# Reading a nanobody interface with an ABM domain-containing protein

The starting design is a 125-residue nanobody that lays its CDR3 loop along a strand of its target, an ABM domain-containing protein, and reaches onto a neighbouring helix. CDR1 and CDR2 add contacts alongside.

Target sequence: MSIYLTVVVKAKPEHQQEIKTLLYSLPELSKKEEACIEYDVHQSIDDENTFILNEKWESVDGLDLHNDQSYSKEFFASFDKLQEQPIIYRSK

Starting nanobody: QVQLVESGGGLVQAGGSLRLSCAASGFPLSISQVAWFRRAPGKEREFVAAIEWSGGSTYYADSVKGRFTISRDHAKNTVSLQMNSLRPEDTAVYYCAANLFKIPNLAVAGAYPYWGQGTRVTVSA

This is the structural model for those sequences.
């Protein structure tokens, strides 16, 4: 069963460019994964520190494999540079 | 590789107390949403308690509110569940679950990608 993800990421102002670069590298890497159907990153017009990730995965198992990738772990390692924990919405 | 390990389960008489602990390796519990779930024999897995990483807000199922306390130890990278005034109905396998991301409904087991193997709690009359 496929799953849609919407993730909201709020970078600290002093880390905005670093987080932007990291997040915008994820679509190309993630789309190489067999289970990745969609992966898009957008920056909020109203708050440039806010980024929105729109993803679609073939299965929860495929998403689990994605979360184990080195680039996913690099993103997780950057969470101290965020204003708050990213919030995730899972949809069908 | 992420590993969550629960400890502190055991046999206790009704009215007694136990303290469960969830430790993590390869996973930053200090910036994670952490929850405890339990599964009693013949029942579905149910939400027990959760703690947010930011601000330390805590949430409890109605059945345990006032008796159980969830807490976080940032220095030890652990989350604990203090269970007081235990009842036979609290008998279950208790599981620690975590998500690096904040989820809108903390009580939904399927929203947590990381789980421990569980620790058994038996409360005798």
């Amino acid at each position: 069963m496929s799953i849609y993800l919407t993730v909201v990421v709020k970078a600290k102002p002093e880390h905005q460019q670093e987080i932007k670069t990291l997040l915008y590298s994820l679509p190309e890497l993630s789309k190489k994964e067999e289970a990745c159907i969609e992966y898009d990153v957008h920056q909020s017009i109203d708050d440039e520190n806010t980024f929105i990730l729109n993803e679609k995965w073939e299965s929860v198992d495929g998403l689990d494999l994605h979360n184990d990738q080195s680039y996913s772990k690099e993103f997780f390692a950057s969470f101290d540079k965020l204003q708050e924990q990213p919030i995730i919405y899972r949809s069908k | 590789q992420v590993q969550l390990v629960e400890s502190g389960g055991g046999l206790v008489q009704a009215g007694g107390s136990l303290r469960l602990s969830c430790a993590a390796s390869g996973f930053p519990l200090s910036i994670s949403q952490v929850a405890w779930f339990r599964r009693a024999p013949g029942k579905e897995r149910e939400f027990v308690a959760a703690i947010e990483w930011s601000g330390g807000s805590t949430y409890y199922a109605d059945s345990v509110k006032g008796r159980f306390t969830i807490s976080r130890d940032h220095a030890k990278n652990t989350v604990s569940l203090q269970m007081n005034s235990l009842r036979p109905e609290d008998t279950a396998v208790y599981y620690c679950a975590a998500n690096l991301f904040k989820i809108p409904n903390l009580a939904v087991a399927g929203a947590y990608p990381y789980w421990g193997q569980g620790t058994r709690v038996t409360v005798s009359a």

Numbering runs sequentially along each chain, without an antibody scheme. The target's helix presents Phe75, Phe76 and Phe79, while a loop of Glu84, Gln85 and Pro86 leads into the strand from Ile87 to Arg90.

All structures and binding effects here are computed predictions, not laboratory measurements. Each mutant carries replacements in the binder and is compared with the parent, the best design up to that point.

## p.Lys102Arg

In CDR3, Lys102 lies against target Gln85 and Ile87, and its backbone hydrogen-bonds with those of Pro86 and Ile88. What would you predict for target engagement with arginine here?

Probably no real change, so lysine stays. Arg102 keeps these contacts and adds a salt bridge to target Glu84, whose benefit may be offset by the cost of shedding water.

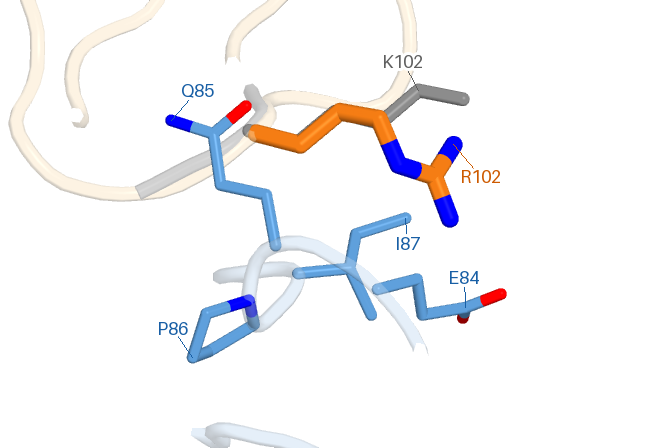
Binder p.Lys102Arg, old side chain gray and new orange, with target Glu84, Gln85, Pro86 and Ile87 in blue. Each close-up shows one of several predicted models, with close polar atoms joined by dashes; a bond that most other predictions lack is treated as absent in the text.

## p.Trp53His

Trp53 in CDR2 rests on target Glu84 and Gln85. Gain, loss or no change from histidine?

A predicted loss. The mutant has no reliable placement on the target, but the smaller ring plausibly covers less of this loop.

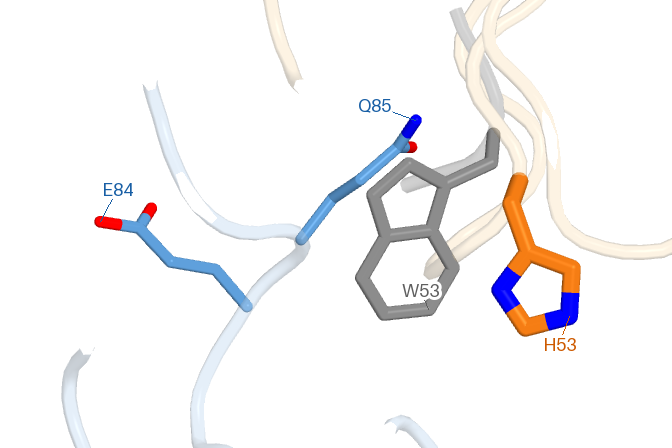
Binder p.Trp53His beside target Glu84 and Gln85.

## p.Phe101Leu

Phe101 in CDR3 nestles among target Val7, Phe75, Phe76, Phe79, Pro86 and Ile88. If we introduce leucine, should we expect the binder to improve?

No, expect a decline. The new contacts are uncertain. Leucine is hydrophobic too, but may fit this aromatic pocket less well than a flat ring does.

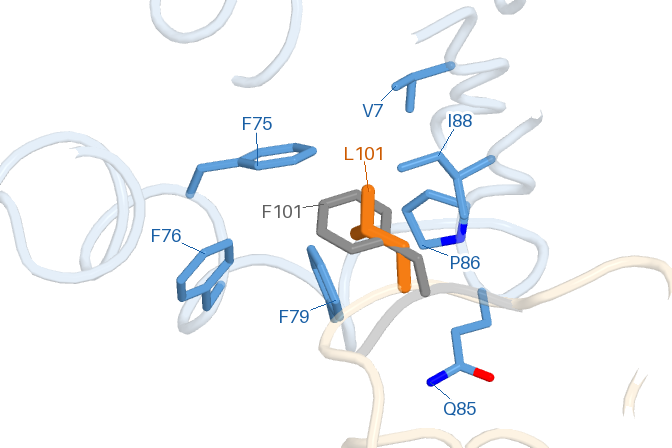
Binder p.Phe101Leu among target Val7, Phe75, Phe76, Phe79, Pro86 and Ile88.

## p.Lys102Ile

Binder Lys102 pairs its backbone with the target strand while touching Gln85 and Ile87. Could isoleucine boost affinity?

No, it is predicted to reduce binding sharply, leaving no dependable pose. In this parent, a short, branched, uncharged side chain may be a poor substitute for a long, flexible one.

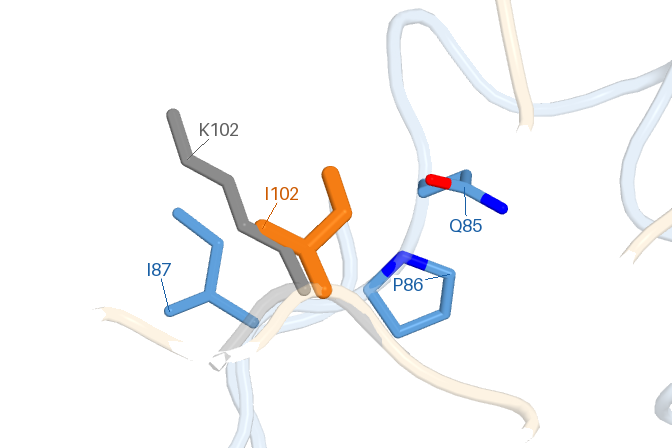
Binder p.Lys102Ile with target Gln85, Pro86 and Ile87.

## p.Phe101Tyr/p.Lys102Asp/p.Ile103Leu/p.Pro104Leu

Along CDR3, Phe101 fills the target's pocket, Lys102 pairs with its strand, Ile103 grazes its Ile88 and Pro104 leans on its Tyr89. Are tyrosine, aspartate and two leucines likely to reinforce the interaction?

No, it is predicted to be badly undermined, with the geometry unresolved. A hydroxyl in the oily pocket or a negative charge near target Glu84 could hurt, but the four effects cannot be separated.

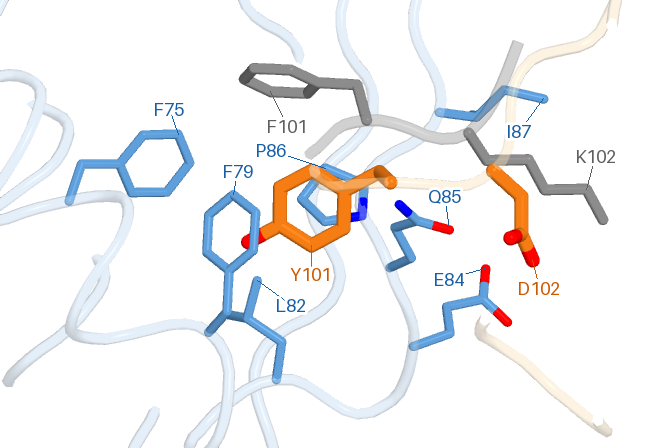
Binder p.Phe101Tyr/p.Lys102Asp laid onto the parent's pose, near target Phe75, Phe79, Glu84 and Ile87.

## p.Ser32His/p.Trp53Gln/p.Ile103Phe/p.Pro104Leu

Binder Ser32, in CDR1, and Ile103 only brush target Gln85 and Ile88, respectively. Binder Trp53 covers the target's loop, and Pro104 meets its Tyr89. Do these four replacements make the nanobody stick better?

No, modelled binding is far worse, and no clear pose emerges. Losing the tryptophan ring or proline's stiffness may contribute, as may the extra bulk at positions 32 and 103.

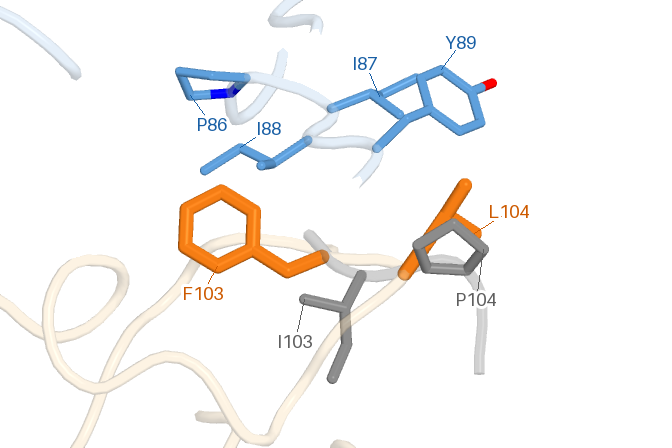
Binder p.Ile103Phe/p.Pro104Leu along target Pro86, Ile87, Ile88 and Tyr89.

## p.Phe101Trp

Binder Phe101 sits in the hydrophobic pocket between the target's helix and strand. What consequence would you predict from tryptophan?

Weaker engagement is predicted, with no trustworthy view of the new contacts. Since leucine also falls short, the pocket seems to select for shape as well as hydrophobicity.

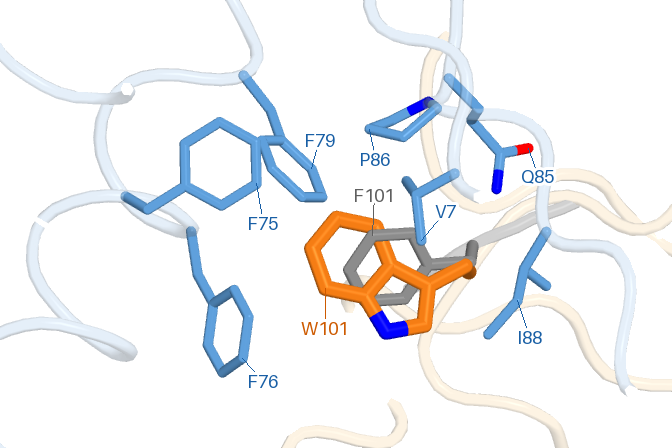
Binder p.Phe101Trp among target Val7, Phe75, Phe76, Phe79, Pro86 and Ile88.

## p.Ile103Val

Ile103 in CDR3 makes only glancing contact with target Ile88. Gain, loss or no change from valine?

A predicted gain, and this mutant becomes the parent. Val103, one carbon smaller, touches target Ile88 just as lightly, so the contacts do not explain the improvement.

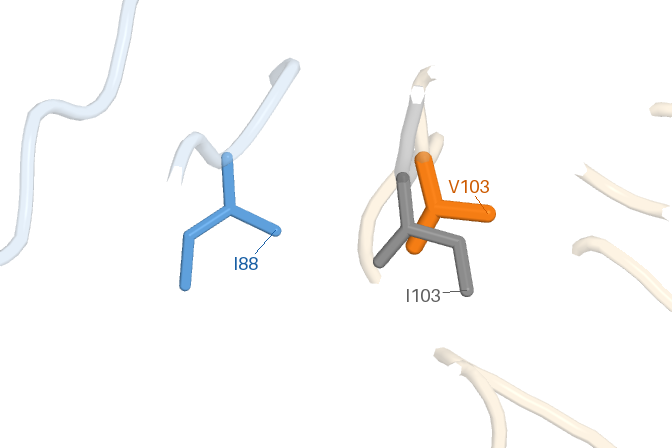
Binder p.Ile103Val next to target Ile88.

## p.Gln33Asn

Gln33 in CDR1 scarcely reaches target Gln85. If we shorten it to asparagine, should we expect improvement?

No, expect a steep decline, with no settled pose. So faint a contact hardly accounts for this; glutamine may instead help support the binder's own loops.

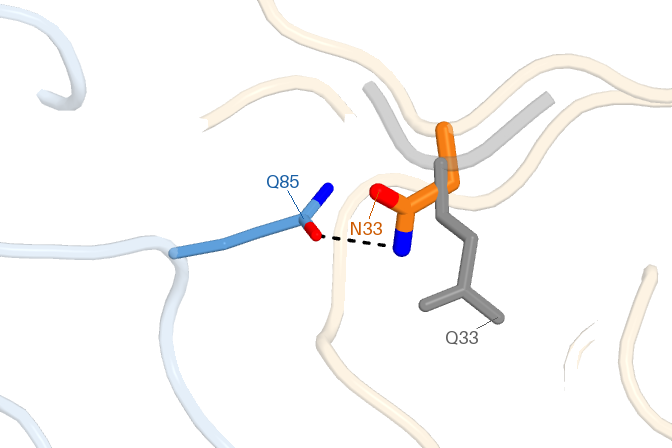
Binder p.Gln33Asn near target Gln85.

## p.Gln33Asn/p.Leu100Ile/p.Lys102Arg/p.Val103Ile

Leu100 in CDR3 touches target Phe76 and hydrogen-bonds through its backbone to target Gln85. Binder Lys102 pairs with the strand, while Gln33 and Val103 skim the target. Could these four conservative replacements boost affinity?

No, predicted binding drops heavily, and the contacts cannot be assigned. Because p.Gln33Asn causes a large decline alone, we learn little about the other three.

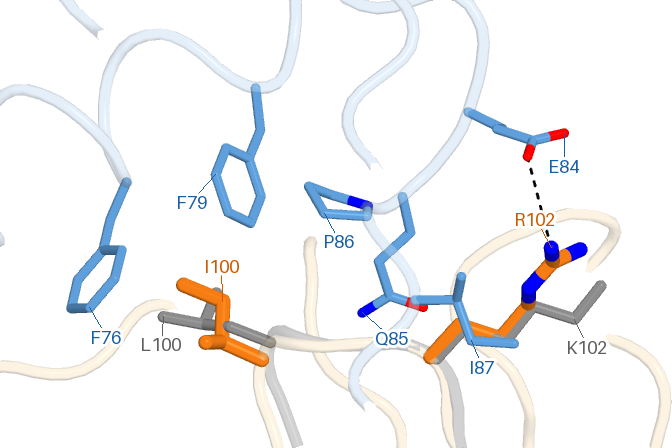
Binder p.Leu100Ile/p.Lys102Arg with target Phe76, Phe79, Glu84, Gln85 and Ile87.

## p.Ile31Ser

Ile31 in CDR1 presses against target Phe79. Is serine likely to reinforce the interaction?

No, it is expected to be severely undermined. The mutant's position is uncertain, but small, polar serine presumably cannot give that aromatic ring the same hydrophobic cover.

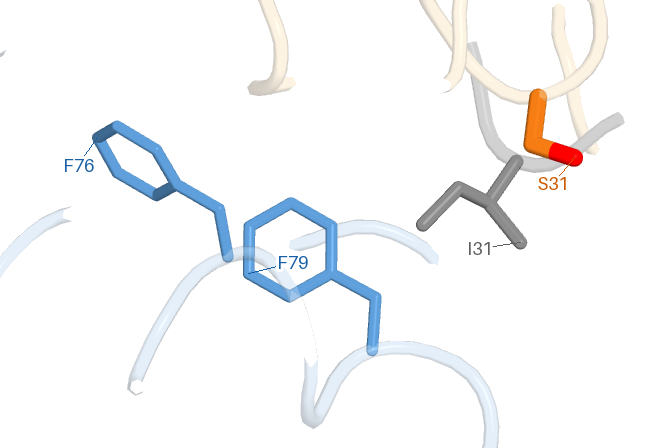
Binder p.Ile31Ser beside target Phe76 and Phe79.

## p.Gln33Asn/p.Val34Ile/p.Leu100Val/p.Lys102Ile

In CDR1, Gln33 grazes target Gln85 and Val34 has no lasting target contact. In CDR3, Leu100 meets target Phe76 and Lys102 follows the strand. Does this combination make the binder stick better?

No, computed binding is much worse, without a convincing pose. Both p.Gln33Asn and p.Lys102Ile have already fared badly alone, so the effects at positions 34 and 100 remain unknown.

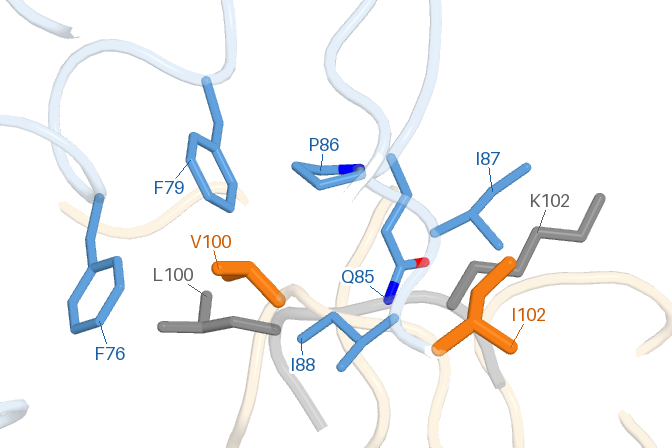
Binder p.Leu100Val/p.Lys102Ile with target Phe76, Phe79, Gln85 and Ile87.

## p.Phe27Met/p.Pro28Thr/p.Ser54Lys/p.Lys102Arg

Phe27 and Pro28 in CDR1 and Ser54 in CDR2 make no consistent contact with the target. Binder Lys102 lies against target Gln85 and Ile87. What would you predict when all four are replaced?

Stronger engagement is predicted, and all four pass into the new parent. Binder Met27 reaches target Phe76, Lys54 brushes target Asp80 and Gln85, and Thr28 stays unengaged. Binder Arg102 adds a salt bridge to target Glu84 and a hydrogen bond to the backbone of target Gln85.

The pose also shifts. Binder Ile31 and Trp53 give up their contacts, while binder Ser30 engages target Phe76, Phe79 and Gln85. Removing proline may let CDR1 settle differently, but no single replacement can take the credit, and arginine alone made little difference earlier.

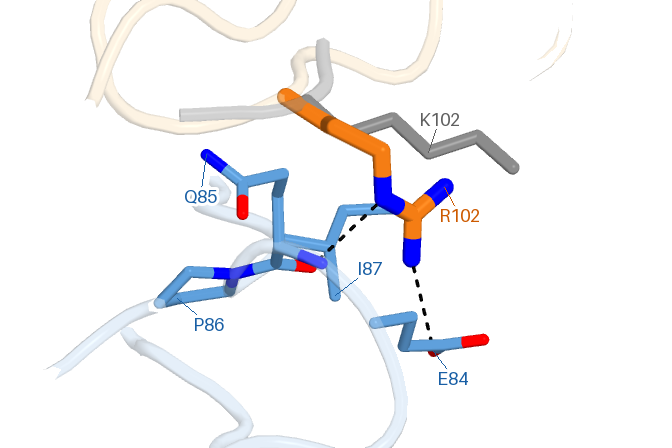
Binder p.Lys102Arg with target Glu84, Gln85, Pro86 and Ile87.

## p.Ser30Arg/p.Ser32Lys/p.Arg102Lys/p.Gly110Glu

Binder Ser30 now sits against target Phe76 and Phe79, and binder Ser32 hydrogen-bonds to target Gln85. In CDR3, Arg102 pairs with target Glu84, and the Gly110 backbone bonds to target Arg90. Are these four replacements likely to reinforce the interaction?

No, it is predicted to be greatly undermined, and no pose is secure. Long, charged side chains may crowd the places the serines occupy, though no cause is isolated.

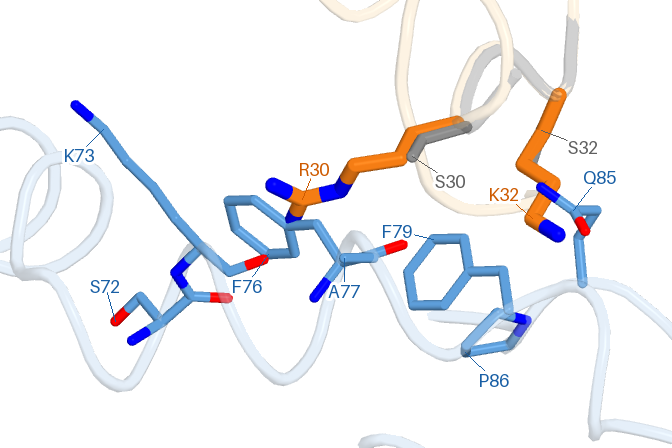
Binder p.Ser30Arg/p.Ser32Lys laid onto the parent's pose, near target Lys73, Phe76, Phe79 and Gln85.

## p.Met27Glu

Met27 in CDR1 lies on target Phe76. Does glutamate make the binder stick better?

No, predicted binding is far worse. Glu27 touches target Lys73 instead, without forming a salt bridge, and binder Ser32 loses its hydrogen bond to target Gln85. A carboxylate probably suits the aromatic surface much less than methionine does.

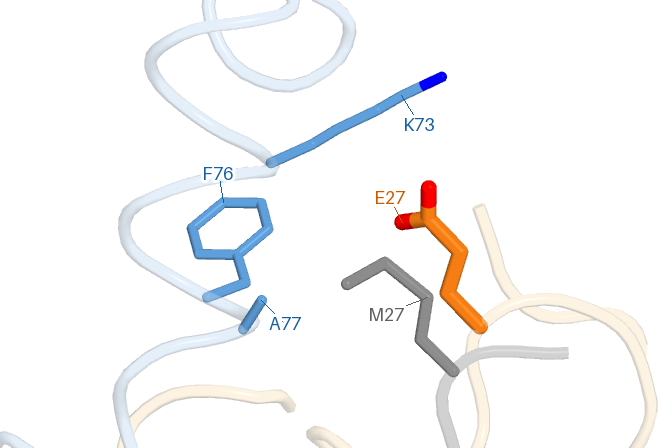
Binder p.Met27Glu beside target Lys73, Phe76 and Ala77.

## p.Arg102Ile

Besides pairing with the strand, binder Arg102 forms a salt bridge with target Glu84 and bonds to the backbone of target Gln85. Could isoleucine boost affinity in this parent?

No, modelled binding stays about level, and arginine is kept. Ile102 gives up the salt bridge and that hydrogen bond, but retains the backbone pairing and rests against target Glu84, Gln85 and Ile87. Target Gln85 gains a hydrogen bond with the backbone of binder Leu100 and loses one with binder Ser32.

Isoleucine was very costly here in the starting design, so the shifted pose may depend less on this side chain.

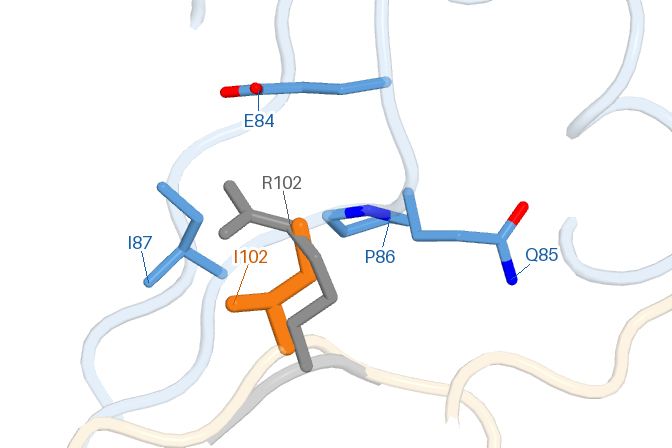
Binder p.Arg102Ile with target Glu84, Gln85, Pro86 and Ile87.

## p.Ser30Val

Ser30 in CDR1 touches target Phe76 and Phe79, and its hydroxyl hydrogen-bonds to the Phe76 backbone. Is valine likely to reinforce the interaction?

No, expect it to be strongly undermined. Val30 keeps the aromatic contacts and a backbone bond to target Gln85, but lacks the hydroxyl, which is the likely cause. Binder Ser32 also loses its bond to target Gln85, although the previous mutant tolerates that loss.

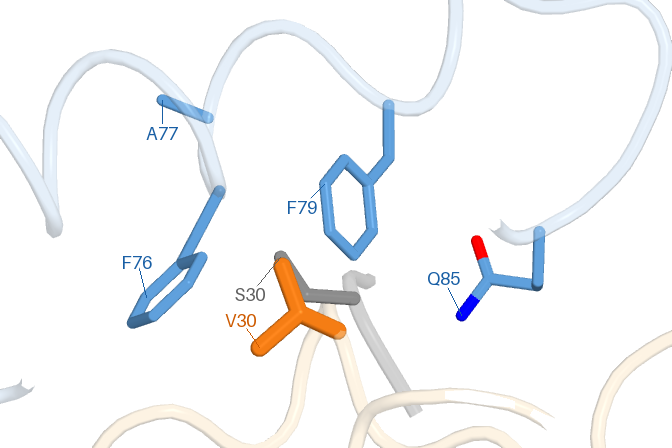
Binder p.Ser30Val near target Phe76, Ala77, Phe79 and Gln85.

## p.Val103Ile

Val103 in CDR3 only skims target Ile88. Does returning to isoleucine make the binder stick better?

Yes, predicted binding improves, and the replacement is kept. Ile103 still hardly reaches target Ile88, so the contacts offer no explanation. The reversed preference suggests that this position responds to the surrounding sequence and pose.

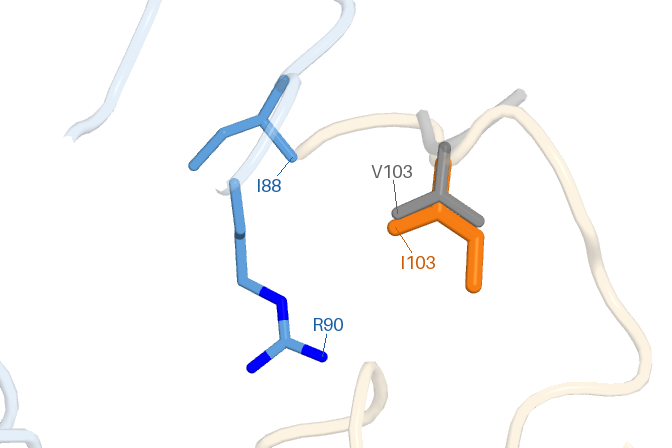
Binder p.Val103Ile near target Ile88 and Arg90.

## The complex as a whole

This last mutant is the best overall, with a confidently modelled interface and far better predicted binding than the start. Its net change is p.Phe27Met/p.Pro28Thr/p.Ser54Lys/p.Lys102Arg.

Final nanobody: QVQLVESGGGLVQAGGSLRLSCAASGMTLSISQVAWFRRAPGKEREFVAAIEWKGGSTYYADSVKGRFTISRDHAKNTVSLQMNSLRPEDTAVYYCAANLFRIPNLAVAGAYPYWGQGTRVTVSA

Here binder Met27 lies against target Lys73, Phe76 and Ala77. Binder Ser32 and Lys54 hydrogen-bond to target Gln85, and Gln1 of the nanobody framework bonds to target Asp68.

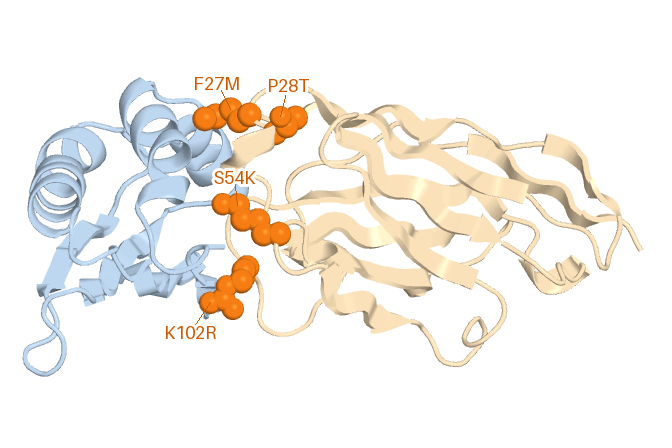
The whole final complex, target pale blue and binder pale orange, with side chains that differ from the start as orange spheres.

## What this target wants from a binder

The predictions favor a CDR3 that pairs its backbone with target Pro86 and Ile88 and seats phenylalanine at position 101 in the hydrophobic pocket. Binder Leu100, Pro104 and Gly110 add contacts with target Phe76, Tyr89 and Arg90, though none is varied alone. Arginine at binder position 102 complements target Glu84, but its salt bridge appears dispensable. Isoleucine is favored over valine at 103 only in the later background.

In the final pose, the predictions favor a flexible, hydrophobic methionine at binder position 27, a small hydroxyl-bearing serine at 30, and polar partners around target Gln85. They disfavor glutamate at 27, valine at 30, asparagine at 33, and leucine or tryptophan at 101. Where binder Ile31 and Trp53 contact the target, as in the starting pose, they also argue against smaller, more polar replacements.